The target is the NACHT-NTPase and P-loop NTPases N-terminal domain-containing protein from Nectriaceae.

Target sequence: MSVGVGVGDFIKILELVTQARKRFVDAPSQYNGISNDLRNFSNIVQDIDVLLSGCEPGPEQRANLQSIRDDSSSLLSDLLERLDKDREIGVRSTSTTQCVKKAWKRFNWGLDDVQDFRSRISLNLALLNTIEGQLSRY

Starting nanobody, numbered sequentially along the chain: QVQLVESGGGLVQPGGSLRLSCAASGFNFKIYDMNWYRQVPGQGLEWVTSIGIGGTTKYADSVKGRFTVSRDNPKSTVSLQMNSLKPEDTGVYYCMAENVLDSDDEHWGQGTQVTVSS

Predicted starting complex, target first:
Amino acid sequence: MSVGVGVGDFIKILELVTQARKRFVDAPSQYNGISNDLRNFSNIVQDIDVLLSGCEPGPEQRANLQSIRDDSSSLLSDLLERLDKDREIGVRSTSTTQCVKKAWKRFNWGLDDVQDFRSRISLNLALLNTIEGQLSRY
Amino acid sequence: QVQLVESGGGLVQPGGSLRLSCAASGFNFKIYDMNWYRQVPGQGLEWVTSIGIGGTTKYADSVKGRFTVSRDNPKSTVSLQMNSLKPEDTGVYYCMAENVLDSDDEHWGQGTQVTVSS
């Protein structure tokens, strides 16, 4: 009966990434790469969550999953905190179009910030894909 | 076969408490954000609270500090503890489930009546 932090940990990551996806619905096109990365990440996290409900990972896989969870949680939480500095970013359609545009201008990630986020999330995506392949073989 | 069934509504005096429950079946509950809405007499449908698949809660300003939402994934239920009830809280309370991977995939319950009256 392994009940540690496995299933709950990745459902929380799925929550964070899907919340971030919702915030990027109205994002300017310069952030389309991030939107795509968030979508791909949410899909692999969901796949991992399903696999973990059906099998126990080995000790090395569990350690790697914990490391990925910690890094992904930090990365996504930091993104959500930055988005939360401005309540009009992707929250709902009740804000005016002008207010939403101003909020995204205040968000103001440059090319380096975009590339840094994309590099970090892509690494975690690749690591999860590797583990997903390992878990699926059994 | 998808069902959301609310229960726990009733008549209560101002200042009293009620606990609503929403039982879900026929879908993969753990990937749905769960929401409570209410229809207050003379007003439209109003969002009350949400609880995410990872347990994050959000509350409308009018209920913060008085209402507590929780979910139990093994039992496929969401609950709403309502304390310090006011006449303004009177209405039909609806449970709503939204798939976090597909926003077009949502389910609504039939509602339960809450009446706060002396």
């Amino acid at each position: 009966m392994s009940v540690g932090v496995g299933v709950g940990d990745f459902i929380k990551i799925l929550e964070l990434v899907t919340q971030a996806r919702k915030r990027f619905v109205d994002a300017p096109s310069q952030y389309n790469g991030i939107s795509n990365d968030l979508r791909n990440f949410s899909n692999i996290v969901q796949d991992i969550d399903v696999l973990l409900s059906g099998c126990e990972p080995g000790p090395e896989q569990r350690a790697n999953l914990q490391s990925i969870r910690d890094d992904s949680s930090s990365l996504l939480s930091d993104l959500l905190e930055r988005l939360d500095k401005d309540r009009e970013i992707g929250v709902r359609s009740t804000s005016t179009t002008q207010c939403v545009k101003k909020a995204w201008k205040r968000f103001n990630w440059g090319l380096d910030d975009v590339q840094d986020f994309r590099s970090r999330i892509s690494l975690n995506l690749a690591l999860l894909n590797t583990i997903e392949g390992q878990l699926s073989r059994y | 076969q998808v069902q959301l069934v609310e229960s726990g509504g009733g008549l209560v005096q101002p200042g009293g408490s009620l606990r609503l429950s929403c039982a879900a079946s026929g879908f993969n509950f753990k990937i749905y954000d769960m929401n409570w809405y209410r229809q207050v007499p003379g007003q439209g449908l109003e969002w009350v609270t949400s609880i995410g698949i990872g347990g994050t809660t959000k509350y409308a300003d009018s209920v913060k500090g008085r209402f507590t939402v929780s979910r139990d994934n093994p039992k496929s239920t969401v609950s709403l503890q309502m304390n310090s009830l006011k006449p303004e809280d009177t209405g039909v309370y609806y449970c709503m489930a939204e798939n976090v991977l597909d926003s077009d995939d949502e389910h609504w319950g039939q509602g339960t009546q809450v009446t706060v009256s002396s």

All structures and binding effects here are computed rather than measured, and may be mistaken.

## Mutant 1: p.Leu101Arg

With p.Leu101Arg, predicted target binding is greatly diminished. The binder's Leu101, in CDR3, rests against target Gln46, whereas the arginine mutant cannot be placed reliably on the target. A long, positive side chain may be unwelcome so near target Arg21. The starting design remains the current lead.

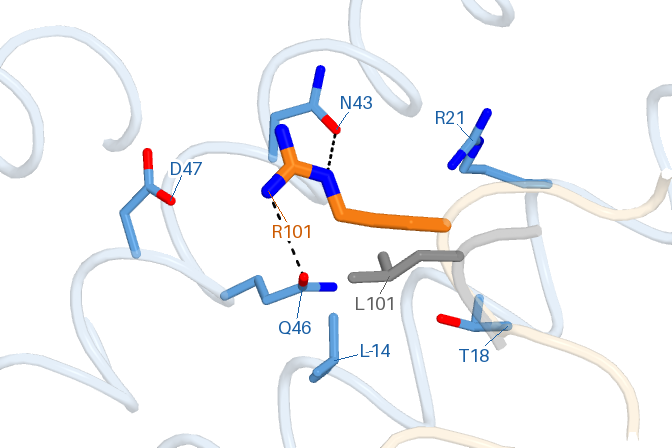
Binder p.Leu101Arg with target Arg21 and Gln46, showing the old side chain in gray, the new in orange and target residues in blue. Each close-up shows one of several predicted models, with close polar atoms joined by dashes; a bond that most other predictions lack is treated as absent in the text.

## Mutant 2: p.Gly54Asp

When introduced into the current lead, p.Gly54Asp is predicted to impair binding severely. Gly54, in CDR2, hydrogen-bonds through its backbone to target Glu15, as do binder residues 53, 55 and 56. Aspartate yields no dependable complex, perhaps because a side chain disturbs this closely fitted loop. Glycine stays.

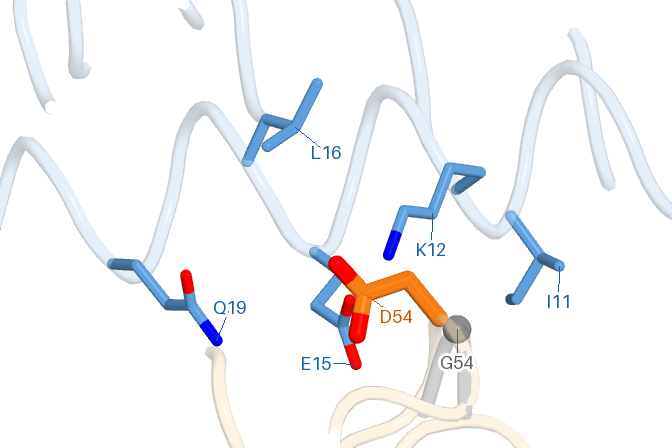
Binder p.Gly54Asp laid onto the earlier design's pose, with target Lys12 and Glu15.

## Mutant 3: p.Gly54Glu

Variant p.Gly54Glu is predicted to be strongly affinity-lowering. Again, the backbone bond to target Glu15 gives way to an uncertain binding mode. Both acids could repel Glu15, but both also add bulk, so charge and size cannot yet be separated. The current lead is unchanged.

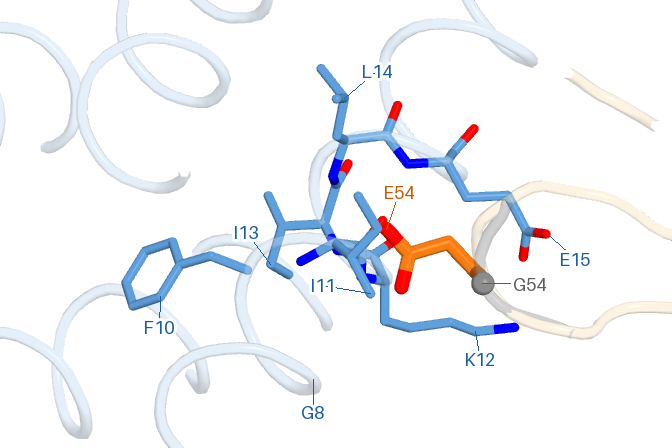
Binder p.Gly54Glu laid onto the earlier design's pose, with target Ile11, Lys12 and Glu15.

## Mutant 4: p.Leu101Gln

The p.Leu101Gln variant shows improved predicted binding. Where leucine only leans on target Gln46, glutamine hydrogen-bonds to target Arg21, Gln46 and Ser42, including the Ser42 backbone. Binder Lys30 also gains contact with target Ile11. A neutral amide can both donate and accept hydrogen bonds, which plausibly suits this polar patch. This mutant becomes the current lead.

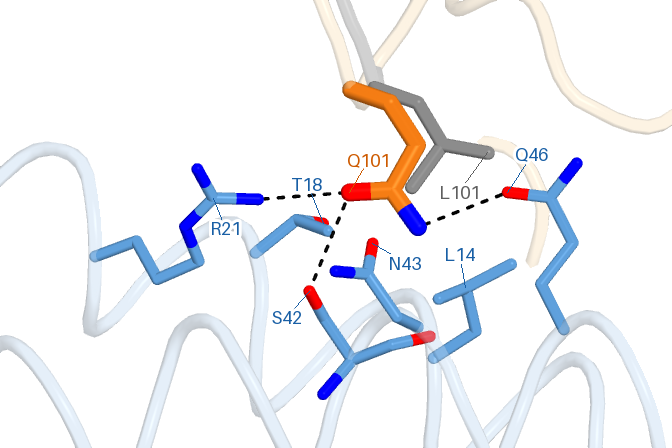
Binder p.Leu101Gln with target Arg21, Ser42 and Gln46.

## Mutant 5: p.Lys30Arg and p.Gly52Tyr

The binder bearing p.Lys30Arg and p.Gly52Tyr outperforms the current lead in predicted binding. In CDR1, arginine keeps lysine's salt bridge to target Asp49 and its contact with Ile11. In CDR2, Gly52 only grazes target Glu15, while tyrosine lies against both Glu15 and Gln19, although binder Ile53 loses its backbone bond to Glu15.

The ring's added surface is a plausible source of the gain, but this pair alone cannot assign credit. Both replacements are carried forward.

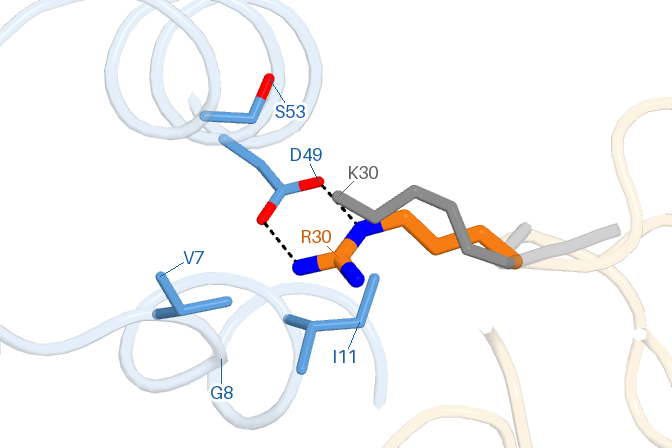
Binder p.Lys30Arg with target Val7, Ile11 and Asp49.

## Mutant 6: p.Ile31Tyr

With p.Ile31Tyr, predicted target binding is enhanced. Ile31, in CDR1, reaches only target Gln46. Tyrosine also nestles against target Ile11, Leu14, Asp49 and Val50, and hydrogen-bonds to Asp49. Its ring appears to cover a hydrophobic patch on the target's helices while its hydroxyl serves the polar edge.

Elsewhere, binder Arg30 gains a hydrogen bond to the backbone of target Val7, and binder Gln101 settles against target Ser42. Tyr31 joins the current lead.

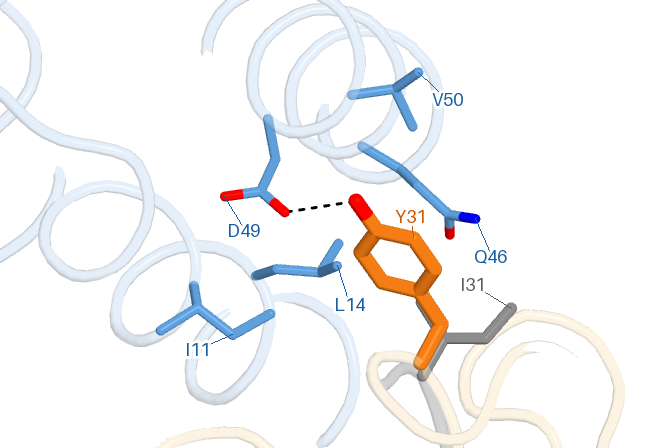
Binder p.Ile31Tyr with target Ile11, Leu14, Gln46, Asp49 and Val50.

## Mutant 7: p.Gly54Leu

Introducing p.Gly54Leu is expected to impair binding severely. Glycine's backbone bond to target Glu15 is again replaced by an unresolved complex. Leucine is uncharged, so repulsion cannot explain all three failures here. More likely, the loop lacks room for a side chain or needs a backbone shape that glycine adopts most easily. Gly54 is retained.

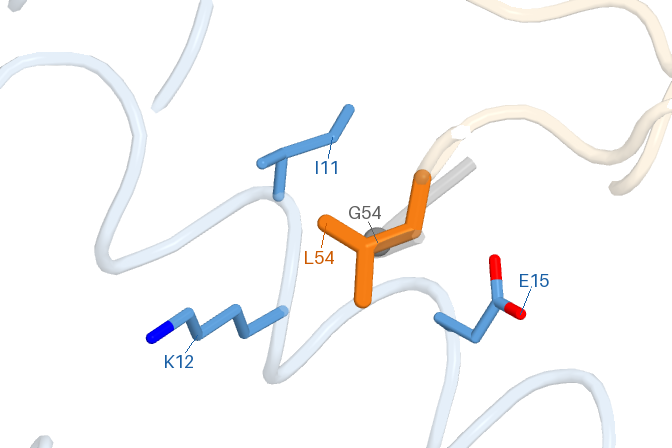
Binder p.Gly54Leu with target Ile11, Lys12 and Glu15.

## Mutant 8: p.Arg30Lys and p.Gln101Val

The variant combining p.Arg30Lys and p.Gln101Val is predicted to be affinity-lowering. Lysine keeps target Ile11 and the Asp49 salt bridge but lets go of Val7. Valine touches target Ser42 and Gln46 but makes none of glutamine's hydrogen bonds.

There are gains too: binder Tyr31 bonds to the backbone of target Val50, and binder Val100 adds contact with target Leu14 and a backbone bond to Thr18. These apparently fail to compensate, and neither replacement is kept.

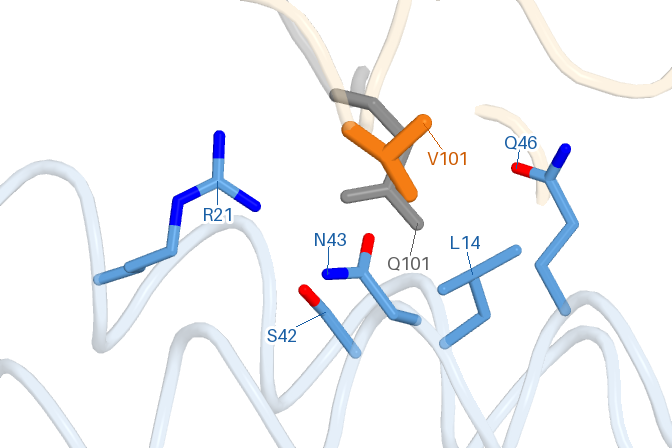
Binder p.Gln101Val with target Arg21, Ser42 and Gln46.

## Mutant 9: p.Arg30Lys

The p.Arg30Lys variant shows essentially unchanged predicted binding. Lysine loses arginine's packing and hydrogen bond with target Val7 but preserves the Ile11 contact and Asp49 salt bridge, so Val7 seems dispensable.

By inference, Val101 is the likelier cause of the decline in mutant 8, and Tyr52 the likelier cause of the gain in mutant 5. The current lead keeps Arg30.

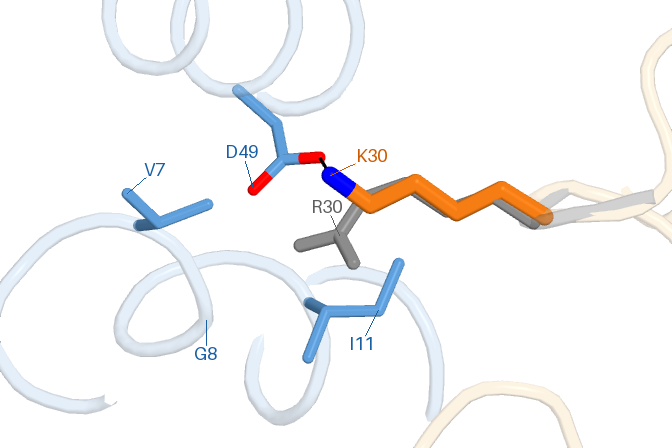
Binder p.Arg30Lys with target Val7, Ile11 and Asp49.

## Mutant 10: p.Ile53Phe

The binder bearing p.Ile53Phe falls far below the current lead in predicted binding. Phenylalanine meets the same target residues as isoleucine in this CDR2 position: Ile11, Leu14 and Glu15. The losses lie in CDR1, where Tyr31 no longer packs against target Ile11 or Asp49, and Arg30 loses its bond to target Val7.

Positions 31 and 53 share one hydrophobic patch, so the larger ring may crowd its neighbor. Ile53 stays.

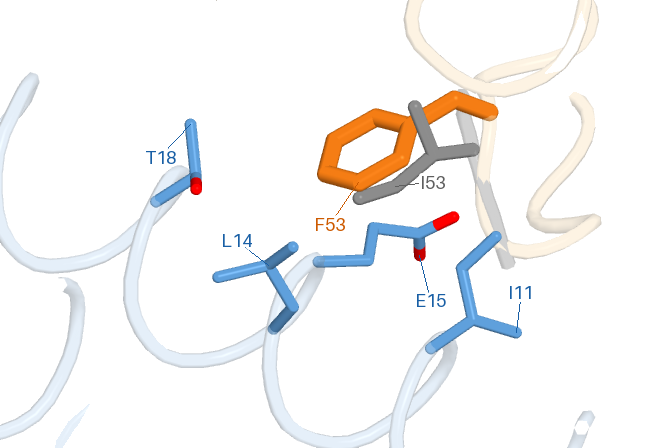
Binder p.Ile53Phe with target Ile11, Leu14 and Glu15.

## Mutant 11: p.Tyr31Glu

With p.Tyr31Glu, predicted target binding is sharply diminished. Tyrosine's broad contacts shrink to a glancing touch on target Gln46. Binder Arg30 also loses target Ile11 and its bond to Val7, though binder Gln101 gains packing against Gln46. A carboxylate probably suits neither the hydrophobic patch nor the negative Asp49 beside it. The replacement is dropped.

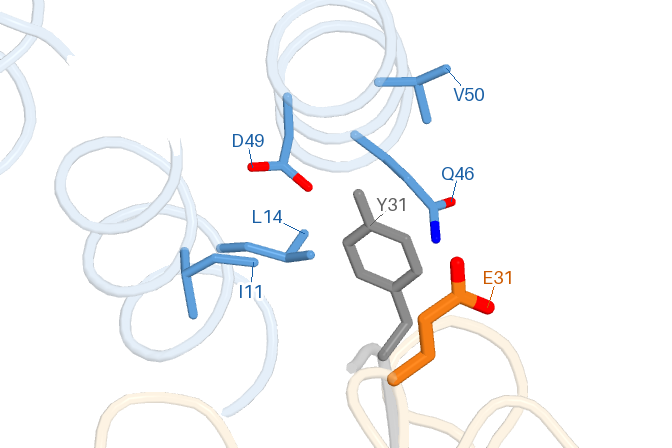
Binder p.Tyr31Glu with target Ile11, Leu14, Gln46, Asp49 and Val50.

## Mutant 12: p.Tyr31Ser and p.Val100Thr

Introduced together, p.Tyr31Ser and p.Val100Thr are predicted to impair binding severely. In the current lead, Tyr31 covers the hydrophobic patch and Val100, in CDR3, sits against target Thr18. The mutant has no trustworthy bound arrangement. Both replacements trade nonpolar surface for a small hydroxyl-bearing side chain, but their effects cannot be separated here. Neither is kept.

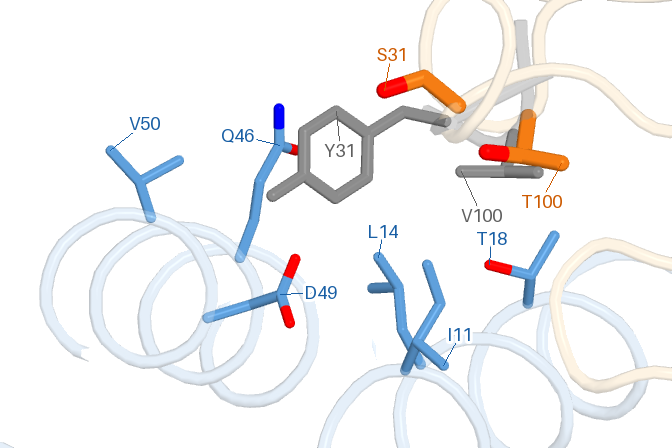
Binder p.Tyr31Ser and p.Val100Thr with target Ile11, Leu14, Thr18 and Asp49.

## Mutant 13: p.Gly54Asp and p.Glu98Ala

The variant with p.Gly54Asp and p.Glu98Ala is predicted to be strongly affinity-lowering. Gly54 normally bonds to target Glu15, and Glu98, in CDR3, forms a salt bridge with target Lys22. With both replaced, the binding mode is unclear. Asp54 alone is already very damaging in the starting design, so the value of the salt bridge remains unknown. The current lead stands.

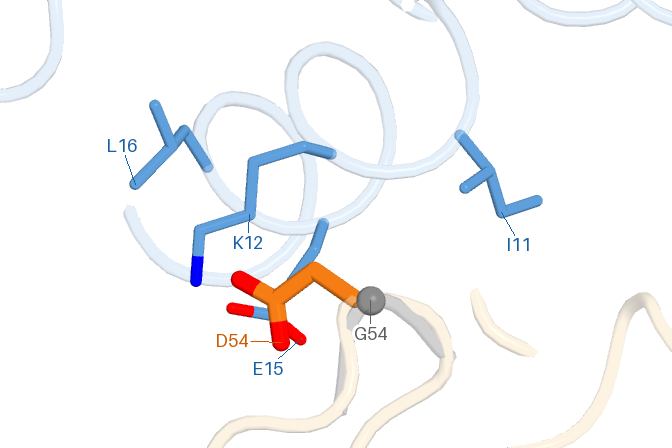
Binder p.Gly54Asp laid onto the earlier design's pose, with target Lys12 and Glu15.

## Mutant 14: p.Gln101Leu

The p.Gln101Leu variant shows about the same predicted binding as the current lead. Leucine gives up the hydrogen bonds to target Arg21, Ser42 and Gln46, and simply lies against the latter two.

This reverses the replacement that helps in mutant 4, and the contacts do not explain why it now costs so little. Perhaps, with Tyr31 and Tyr52 present, the interface depends less on position 101. Gln101 is retained.

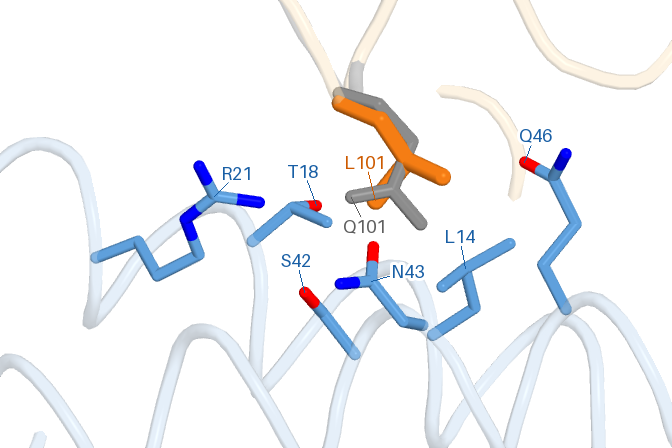
Binder p.Gln101Leu with target Arg21, Ser42 and Gln46.

## Mutant 15: p.Tyr31Val

The binder bearing p.Tyr31Val underperforms the current lead in predicted binding. Like the original isoleucine, valine reaches only target Gln46, giving up Ile11, Leu14, Val50 and the bond to Asp49. Binder Val100 picks up target Leu14, apparently too little to compensate. Hydrophobicity without reach seems insufficient, and Tyr31 stays.

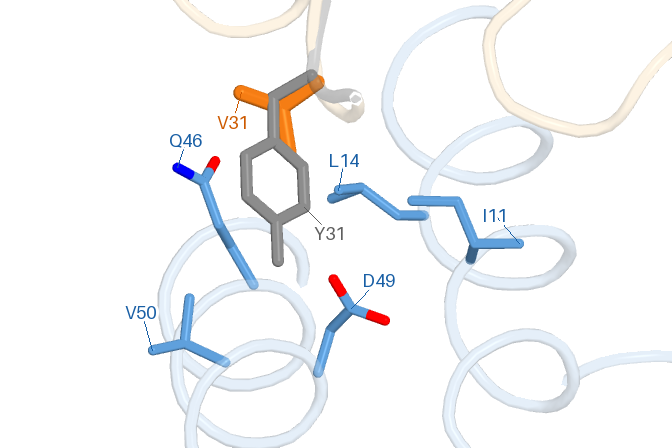
Binder p.Tyr31Val with target Ile11, Leu14, Gln46, Asp49 and Val50.

## Mutant 16: p.Tyr31Ser

With p.Tyr31Ser, predicted target binding is greatly diminished. Serine exchanges all of tyrosine's contacts for a hydrogen bond to target Gln46. Binder Gln101 gains packing against Gln46, and target Lys12 bonds to the backbone of binder Gly54 instead of to Thr56.

Being both short and polar, serine presumably leaves the hydrophobic patch uncovered. It could account for mutant 12 by itself, leaving Thr100 unjudged. The replacement is not kept.

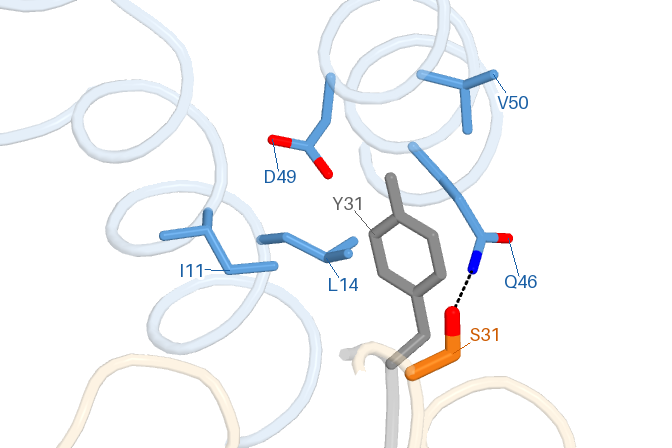
Binder p.Tyr31Ser with target Ile11, Leu14, Gln46, Asp49 and Val50.

## What this target wants from a binder

The best design is mutant 6, which carries p.Lys30Arg, p.Ile31Tyr, p.Gly52Tyr and p.Leu101Gln. It has a confidently modelled interface and is predicted to bind far better than the starting nanobody.

Final sequence: QVQLVESGGGLVQPGGSLRLSCAASGFNFRYYDMNWYRQVPGQGLEWVTSIYIGGTTKYADSVKGRFTVSRDNPKSTVSLQMNSLKPEDTGVYYCMAENVQDSDDEHWGQGTQVTVSS

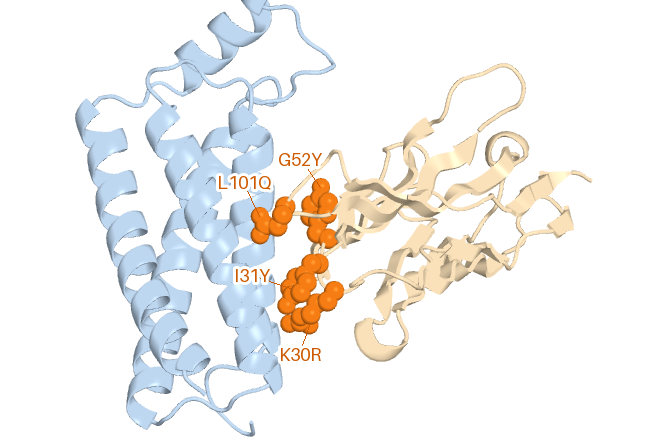
The whole final complex, with the target pale blue, the binder pale orange and side chains that differ from the start as orange spheres.

The predictions favor covering the target's Ile11, Leu14 and Val50 patch with tyrosine at binder position 31, whose hydroxyl reaches Asp49, alongside isoleucine at 53. At position 30, either arginine or lysine supplies a positive partner for Asp49. Around target Glu15, they favor glycine at 54, backbone hydrogen bonds from residues 54 to 56, and probably tyrosine at 52.

Position 101 does best with a neutral, medium-length side chain, glutamine or leucine. Binder Asp33 and Glu98 pair with target Lys22, and binder Val100 contacts target Thr18, though none is tested alone.

The predictions argue against short or acidic residues at 31, phenylalanine at 53, acidic or bulky side chains at 54, and arginine or probably valine at 101.